Antibody variants against a Helicobacter RNA-binding protein

A lysine projects from one helix of this Helicobacter RNA-binding protein, placing a positive charge beside a stretch of hydrophobic side chains and a nearby strand. The binder facing this site is an antibody Fv.

Target sequence: MVERFIEEYAKKIALYPEKIRAESRRDGENVEIILYASQEDMGKFIGKNGKMIHSLKTVLSGCKVKNGLSCRISIQSL

Starting design: VH: QITLKESGPTLVKPTQTLTLTCTFSGFSLSNALIAVSWIRQPPGKALEWLASIYTFNKKFYNPSLKSRLTVTKDTSKNQVVLTMTNMDPVDTATYYCARLYETYFDYWGQGTLVTVSS VL: DIQMTQSPSSLSTSVGDRVTITCRASQDVGNNRAWYQQKPGKAPKLLIYDTSNLESGVASRFSGSGSGTDFTFTISSLQPEDVATYFCQQEYDGLSTFGQGTKLEIK

Folding the sequences together gives this model.
Amino acid sequence: MVERFIEEYAKKIALYPEKIRAESRRDGENVEIILYASQEDMGKFIGKNGKMIHSLKTVLSGCKVKNGLSCRISIQSL
Amino acid sequence: QITLKESGPTLVKPTQTLTLTCTFSGFSLSNALIAVSWIRQPPGKALEWLASIYTFNKKFYNPSLKSRLTVTKDTSKNQVVLTMTNMDPVDTATYYCARLYETYFDYWGQGTLVTVSS
Amino acid sequence: DIQMTQSPSSLSTSVGDRVTITCRASQDVGNNRAWYQQKPGKAPKLLIYDTSNLESGVASRFSGSGSGTDFTFTISSLQPEDVATYFCQQEYDGLSTFGQGTKLEIK
């Protein structure tokens, strides 16, 4: 599933990979991928680290093309 | 329903400090990819980004204005506050708050015109 | 700082014409590019994000493309309601920059 790929990618860059997990929630055509991370890892997804999330957005675009789904990611602290 | 609304004074004298509040609803600053940002636009001129504030108080400022800007947040009230010191007539502009999702501004407030004059 | 150069600064053309607006960044900013429409007295409205993705509810006559430092916004067939000022925008490393704007009018 898309959330497993995102989870594995995030674990490769996290200080605390054991606290990384991802899940998905669907509401009609809208899919939200929720990535959970430690507070210490939250900054890796913004600013300079924002380039890393760009690769994951390519994966998310596949949801839209394949099934017409609008896929967005949310990054939250545990 | 995501909304943002700017509030604060519409007239400021030169050298005074401007304080603007953005009150937002329909989202929270718990998502690391979401910020609330301030953007201004002098009448008839281009948009100029001022500052962004993320969760955990991560902040970014326009480098040319950084010494004059402070952005803070109160997540319990869903508010973000911009402070801009030493106002000058050239700072007359419409000030917007907007939601920054990842790298683009997907929701904007209506804006508030701030006039700086004697 | 990244500079954004948008051209033309103004454009007057006819309903049904193809409109092209370009934006050039002073360095490669990746895919973090967006286009906004602003009507007089109103806040900007997002049309295109991530270079080429159409925001929900935006008409299909609007499109974006580009790579490296150059990106382009196109209206395939100009409609009367498209009279507005258009801005490009980029974000790099937490800092955002807008182009100077293009005022679009109908002859």

All structures here are computed, and calculation rather than experiment decides whether a mutation strengthens binding, weakens it or leaves it alone. Numbering is sequential along each chain and follows no antibody scheme.

At the start, the first heavy-chain loop, CDR-H1, lies along target Ile73 to Gln76. CDR-H2 covers target Met42 and Ile46, while CDR-H3 reaches target Arg72 and the lysine, Lys57. Each design is compared with the reference, the best design so far, beginning with the starting sequence.

Design 1. The mutations are heavy-chain p.Ser30His + light-chain p.Asp50Met. The original serine hydrogen-bonds to target Gln76, and the aspartate forms a salt bridge with target Lys57. The design ranks far worse. It cannot be placed reliably on the target, so its contacts are unknown. Removing a charge partner of the lysine is a plausible cost, but the histidine may also contribute.

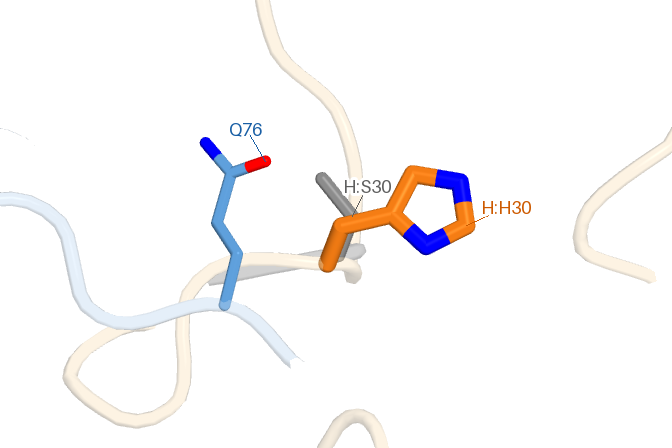
Heavy-chain p.Ser30His near target Gln76, with the old side chain gray, the new one orange and the target residue blue. Only one of the repeated predictions is pictured each time, with dashes for its possible hydrogen bonds; only those that persist from model to model count as bonds in the text.

Design 2. In heavy-chain p.Glu102Met + light-chain p.Gly94Asn, the outgoing glutamate lies against target Lys57 and pairs with its charge, while the glycine only grazes target Gly47. This design ranks far better and becomes the reference. The methionine contacts target Ile53, Leu56 and Lys57, and the asparagine hydrogen-bonds to the backbone of target Gly47. Covering hydrophobic helix surface may be worth more than the lost salt bridge, although either mutation could supply the gain.

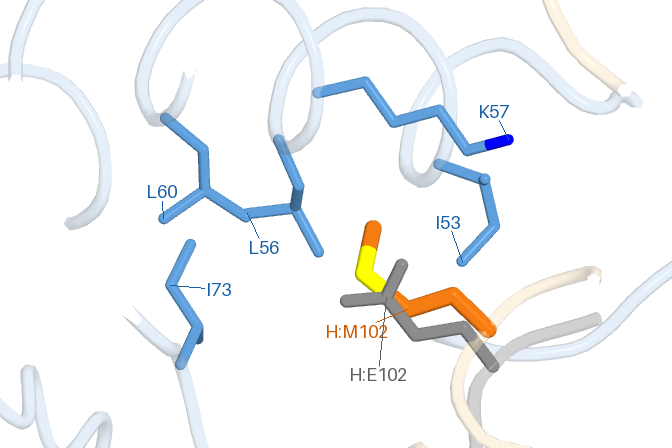
Heavy-chain p.Glu102Met with target Ile53, Leu56, Lys57, Leu60 and Ile73.

Design 3. Heavy-chain p.Arg99Lys + p.Tyr101Asn replaces an arginine close to the similarly charged target Arg72 and a tyrosine that hydrogen-bonds to the backbone of target Ile73. The pair ranks far worse. Neither new residue keeps a stable contact, and light-chain Asn31 loses its backbone hydrogen bond to target Lys57. Asparagine is probably too short to reach the strand as tyrosine does.

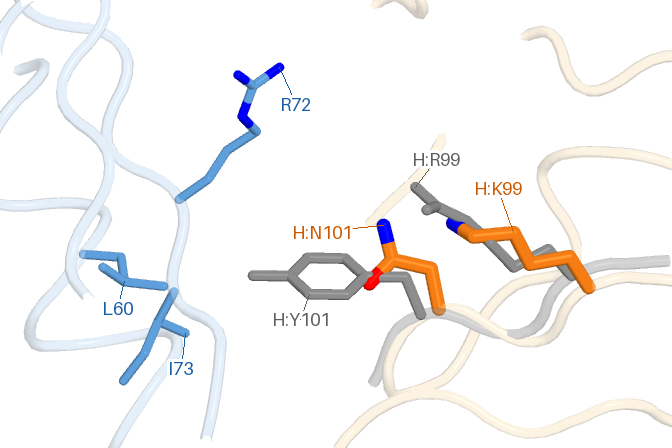
Heavy-chain p.Arg99Lys + p.Tyr101Asn with target Leu60, Arg72 and Ile73.

Design 4. Heavy-chain p.Tyr101Val + light-chain p.Asn32Gln changes two hydrogen-bonding residues, the tyrosine at the target Ile73 backbone and the asparagine at target Lys57. The result ranks worse. Neither replacement engages the target consistently, and light-chain Asn31 and Tyr49 lose their bonds to target Lys57 and Lys64, respectively. Valine's side chain cannot hydrogen-bond, and glutamine's extra length may misplace its amide.

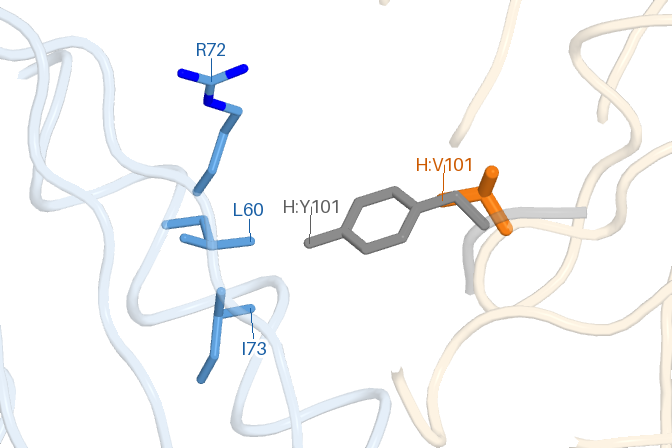
Heavy-chain p.Tyr101Val with target Leu60, Arg72 and Ile73.

Design 5. Before light-chain p.Asn31Tyr + p.Ser96Phe, the asparagine bonds through its backbone to target Lys57, and the serine has no regular partner on the target. The design ranks about the same, so the reference stays. The tyrosine rests against target His54 and hydrogen-bonds to it, while the phenylalanine finds no lasting contact. One interaction seems to be traded for another of similar value.

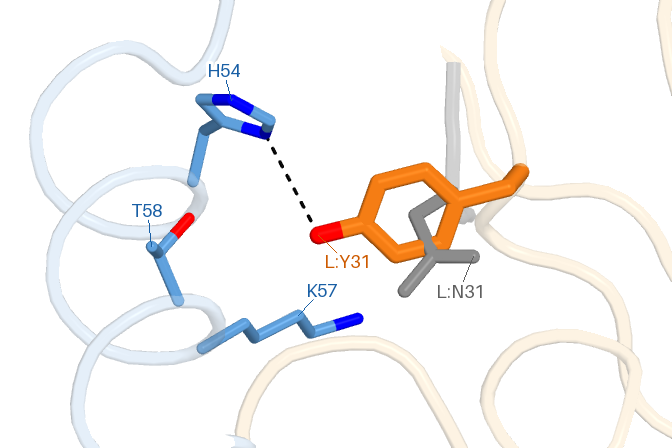
Light-chain p.Asn31Tyr with target His54, Lys57 and Thr58.

Design 6. Heavy-chain p.Arg99Glu + p.Thr103Ala reverses the charge near target Arg72 and shortens a threonine that touches and hydrogen-bonds to target Lys57. It ranks far worse. The glutamate does form a salt bridge with target Arg72, and heavy-chain Met102 and Tyr104 gain bonds to target Lys57. However, the alanine hardly reaches that lysine, and heavy-chain Ser30 and light-chain Asn31 lose hydrogen bonds. Those losses may outweigh the gains, or the original arginine may help shape its loop.

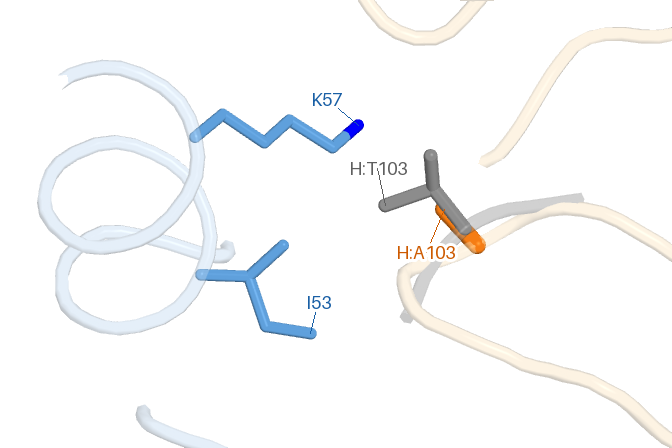
Heavy-chain p.Thr103Ala with target Ile53 and Lys57.

Design 7. Heavy-chain p.Lys58Leu + light-chain p.Asn94Lys exchanges a lysine that brushes target Gly43 and Ile46 and an asparagine bonded to the target Gly47 backbone. The ranking is essentially unchanged, and neither mutation is kept. Both new side chains lie against target Ile46. The new lysine also bonds to that residue's backbone and touches target Lys48, while light-chain Tyr49 loses its bond to target Lys64. This region appears to accept more than one chemistry.

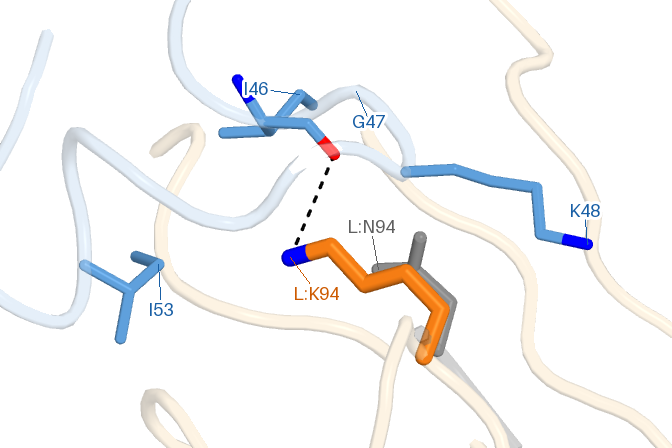
Light-chain p.Asn94Lys with target Ile46, Gly47, Lys48 and Ile53.

Design 8. Heavy-chain p.Asn31Val + p.Tyr101Lys alters two partners of the target strand: the asparagine touches its Ser74 and bonds to the backbone of its Ile75, and the tyrosine bonds to the backbone of its Ile73. This combination ranks far worse and yields no dependable arrangement of the complex. Disturbing both attachments may be responsible, and the lysine could also be repelled by target Arg72.

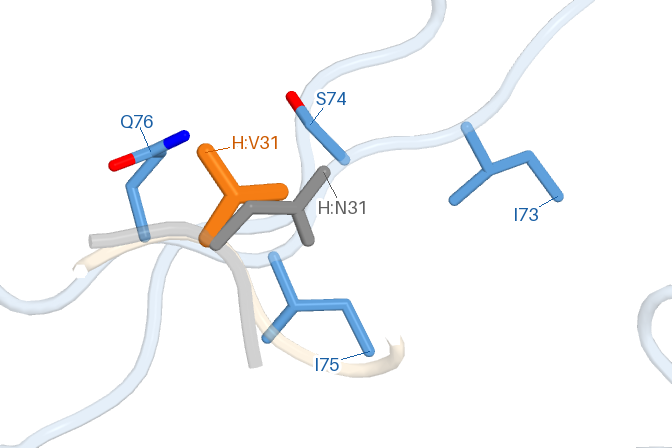
Heavy-chain p.Asn31Val, overlaid on the earlier design's pose, with target Ile73 to Gln76.

Design 9. With heavy-chain p.Met102Phe + light-chain p.Asn32Asp, the residues replaced are the methionine covering target Ile53, Leu56 and Lys57 and an asparagine bonded to that lysine. The design ranks worse. Yet the phenylalanine keeps those contacts and adds target Leu60, while the aspartate hydrogen-bonds to target His54 and pairs with the charge of target Lys57. Apart from a lost backbone bond at light-chain Asn31, the contacts do not explain the decline.

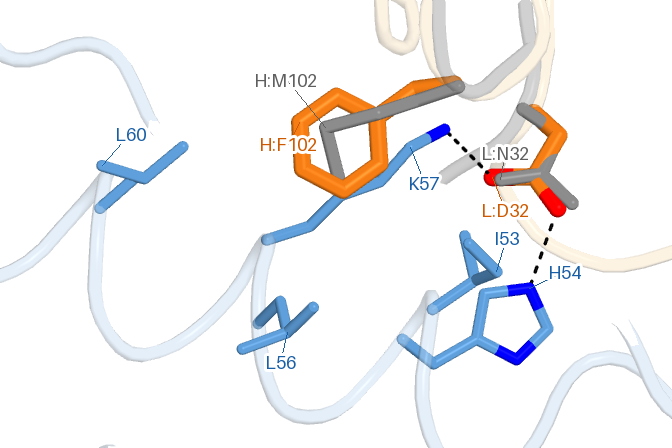
Heavy-chain p.Met102Phe + light-chain p.Asn32Asp with target Ile53, His54, Leu56, Lys57 and Leu60.

Design 10. Heavy-chain p.Leu33Val + p.Arg99Asp changes a leucine nestled against target Leu56, Ile73 and Ile75, together with the arginine near target Arg72. It ranks far worse, and its position on the target is too uncertain to interpret. Valine may fit the hydrophobic patch poorly. As in design 6, a charge opposite to that of target Arg72 does not rescue the pair.

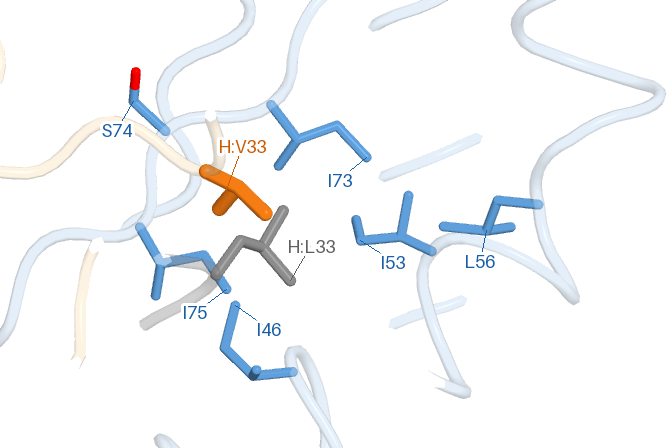
Heavy-chain p.Leu33Val with target residues including Leu56, Ile73 and Ile75.

Design 11. In heavy-chain p.Thr55Ile + light-chain p.Glu91Asn, the old threonine just skims target Met42, and the glutamate has no persistent target contact. The design ranks better and becomes the reference. The isoleucine settles against target Met42, plausibly a better match for that nonpolar side chain. The asparagine makes no stable contact but could act through its loop, since light-chain Tyr92 now touches target Gly50 and light-chain Asp93 bonds to the target Asn49 backbone. Heavy-chain Ala32 also reaches target Ile46, while bonds to target Gln76 and Lys64 disappear.

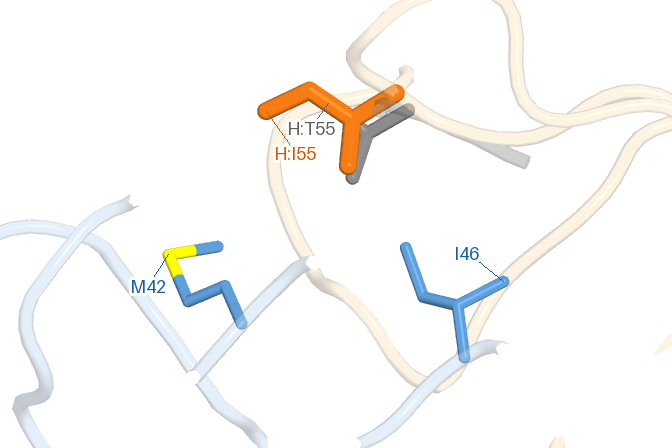
Heavy-chain p.Thr55Ile with target Met42 and Ile46.

Design 12. Heavy-chain p.Tyr54Leu + p.Tyr101Val replaces two tyrosines. The first covers target Ile46, and the second lies against target Arg72 while bonding to the target Ile73 backbone. Against the new reference, this ranks far worse. Neither replacement holds a contact, the binder shifts, and packing at target Lys57 and Gly50 is reduced. The smaller side chains probably cannot span the gaps that the rings fill.

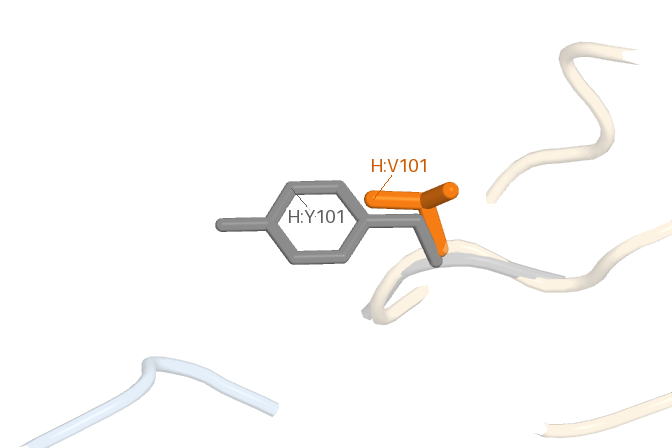
Heavy-chain p.Tyr101Val, with the old binder overlaid on the new pose and no target residue near enough to draw.

Design 13. Heavy-chain p.Ala32Val + p.Tyr101Asn changes the same tyrosine at target Arg72 and Ile73, plus an alanine that touches target Met42, Ile46 and Ile75 and shares a backbone-to-backbone hydrogen bond with the last. The result ranks far worse. Valine retains the packing without that bond, the asparagine disengages, and light-chain contacts with target Asn49 and Gly50 vanish. Losing both links to the strand is a likely cause.

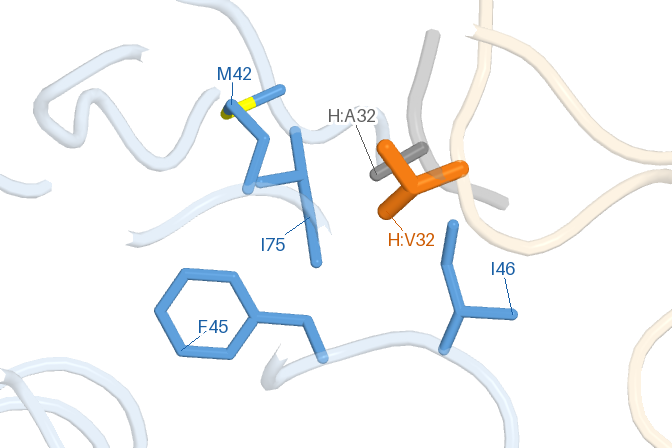
Heavy-chain p.Ala32Val with target Met42, Phe45, Ile46 and Ile75.

Design 14. Heavy-chain p.Tyr101His + light-chain p.Tyr92Phe keeps a ring at both positions, where the tyrosines meet target Arg72 and Ile73, and target Gly50, respectively. The pair ranks worse. Histidine only brushes the strand, without the hydrogen bond, and phenylalanine has no reliable contact. A ring alone seems insufficient, with tyrosine's reach or hydroxyl mattering at one or both positions.

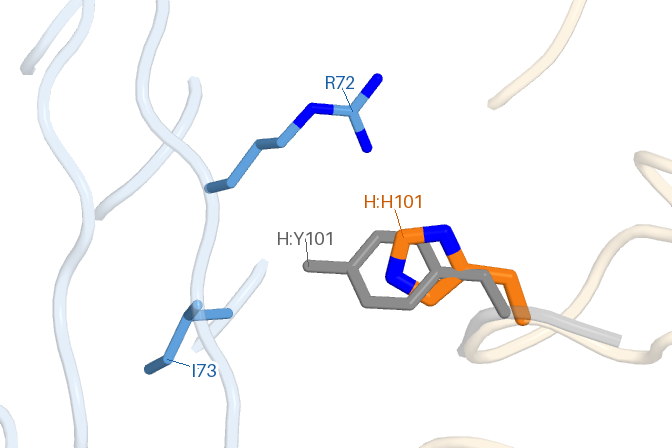
Heavy-chain p.Tyr101His with target Arg72 and Ile73.

Design 15. Heavy-chain p.Ala32Tyr + p.Leu33Ile replaces the alanine against target Met42, Ile46 and Ile75 and the leucine against target Ile73 and Ile75. It ranks far worse. Those contacts all survive, as does the backbone bond, and the isoleucine adds target Ile46 and Ile53. Light-chain Tyr92 and Asp93, however, release target Gly50. Extra bulk may alter how the Fv sits, though the local contacts offer no explanation.

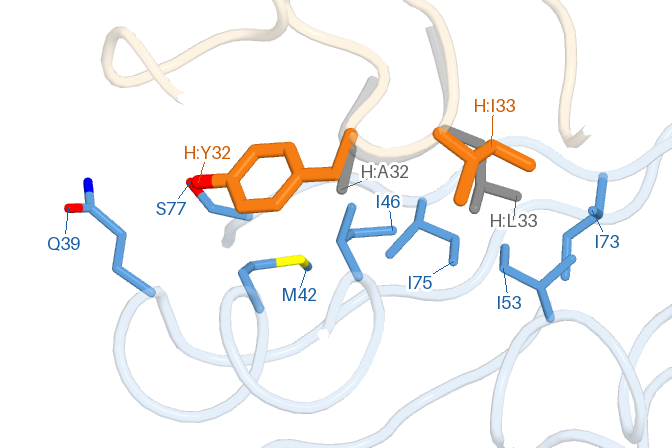
Heavy-chain p.Ala32Tyr + p.Leu33Ile with target residues including Met42, Ile46, Ile53, Ile73 and Ile75.

Design 16. Heavy-chain p.Ala32Val + p.Arg99Ser changes the alanine at target Met42, Ile46 and Ile75 and the arginine beside target Arg72. This design ranks far worse. Valine keeps the backbone bond and adds target Phe45, while serine makes no sustained contact. Heavy-chain Phe60 leaves target Ile46, and light-chain packing moves from target Lys48 and Gly50 to Gly47. Crowding by valine or a structural role for the arginine could account for the result.

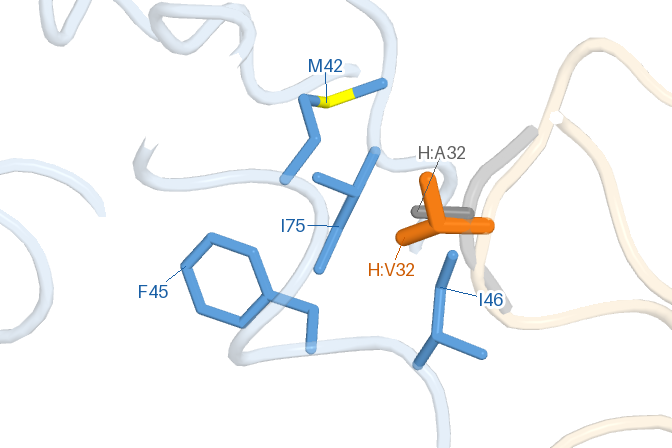
Heavy-chain p.Ala32Val among target Met42, Phe45, Ile46 and Ile75.

The best design overall is design 11, which ranks far better than the start and has a confidently predicted interface. It carries heavy-chain p.Thr55Ile + p.Glu102Met and light-chain p.Glu91Asn + p.Gly94Asn.

Final design: VH: QITLKESGPTLVKPTQTLTLTCTFSGFSLSNALIAVSWIRQPPGKALEWLASIYIFNKKFYNPSLKSRLTVTKDTSKNQVVLTMTNMDPVDTATYYCARLYMTYFDYWGQGTLVTVSS VL: DIQMTQSPSSLSTSVGDRVTITCRASQDVGNNRAWYQQKPGKAPKLLIYDTSNLESGVASRFSGSGSGTDFTFTISSLQPEDVATYFCQQNYDNLSTFGQGTKLEIK

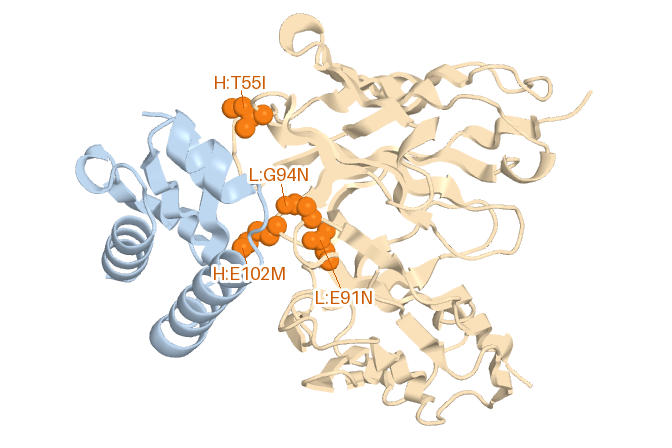
The whole final complex, with the target pale blue, the binder pale orange and the side chains that differ from the start as orange spheres.

Because the mutations come in pairs, preferences at single positions remain inferences. The predictions favor a binder that hydrogen-bonds to the target strand's backbone through heavy-chain Asn31, Ala32 and Tyr101, with heavy-chain Leu33 covering the strand's isoleucines. Along the helices they favor nonpolar or aromatic side chains: heavy-chain Tyr54, Ile55, Phe56 and Phe60 over target Met42 and Ile46, and the flexible heavy-chain Met102 over target Ile53 and Leu56.

Polar partners suit target Lys57 in these models, namely heavy-chain Thr103, light-chain Asn32 and Asp50, and the backbone of light-chain Asn31. Light-chain Tyr92, Asp93 and Asn94 hold the target from Ile46 to Gly50, largely through bonds to its backbone.

The predictions argue against enlarging heavy-chain Ala32 or replacing heavy-chain Leu33, Arg99 or Tyr101, since every design that does so ranks lower. That includes removing the apparent charge conflict with target Arg72. Above all, they favor adding hydrophobic coverage where it leaves the backbone hydrogen bonds intact.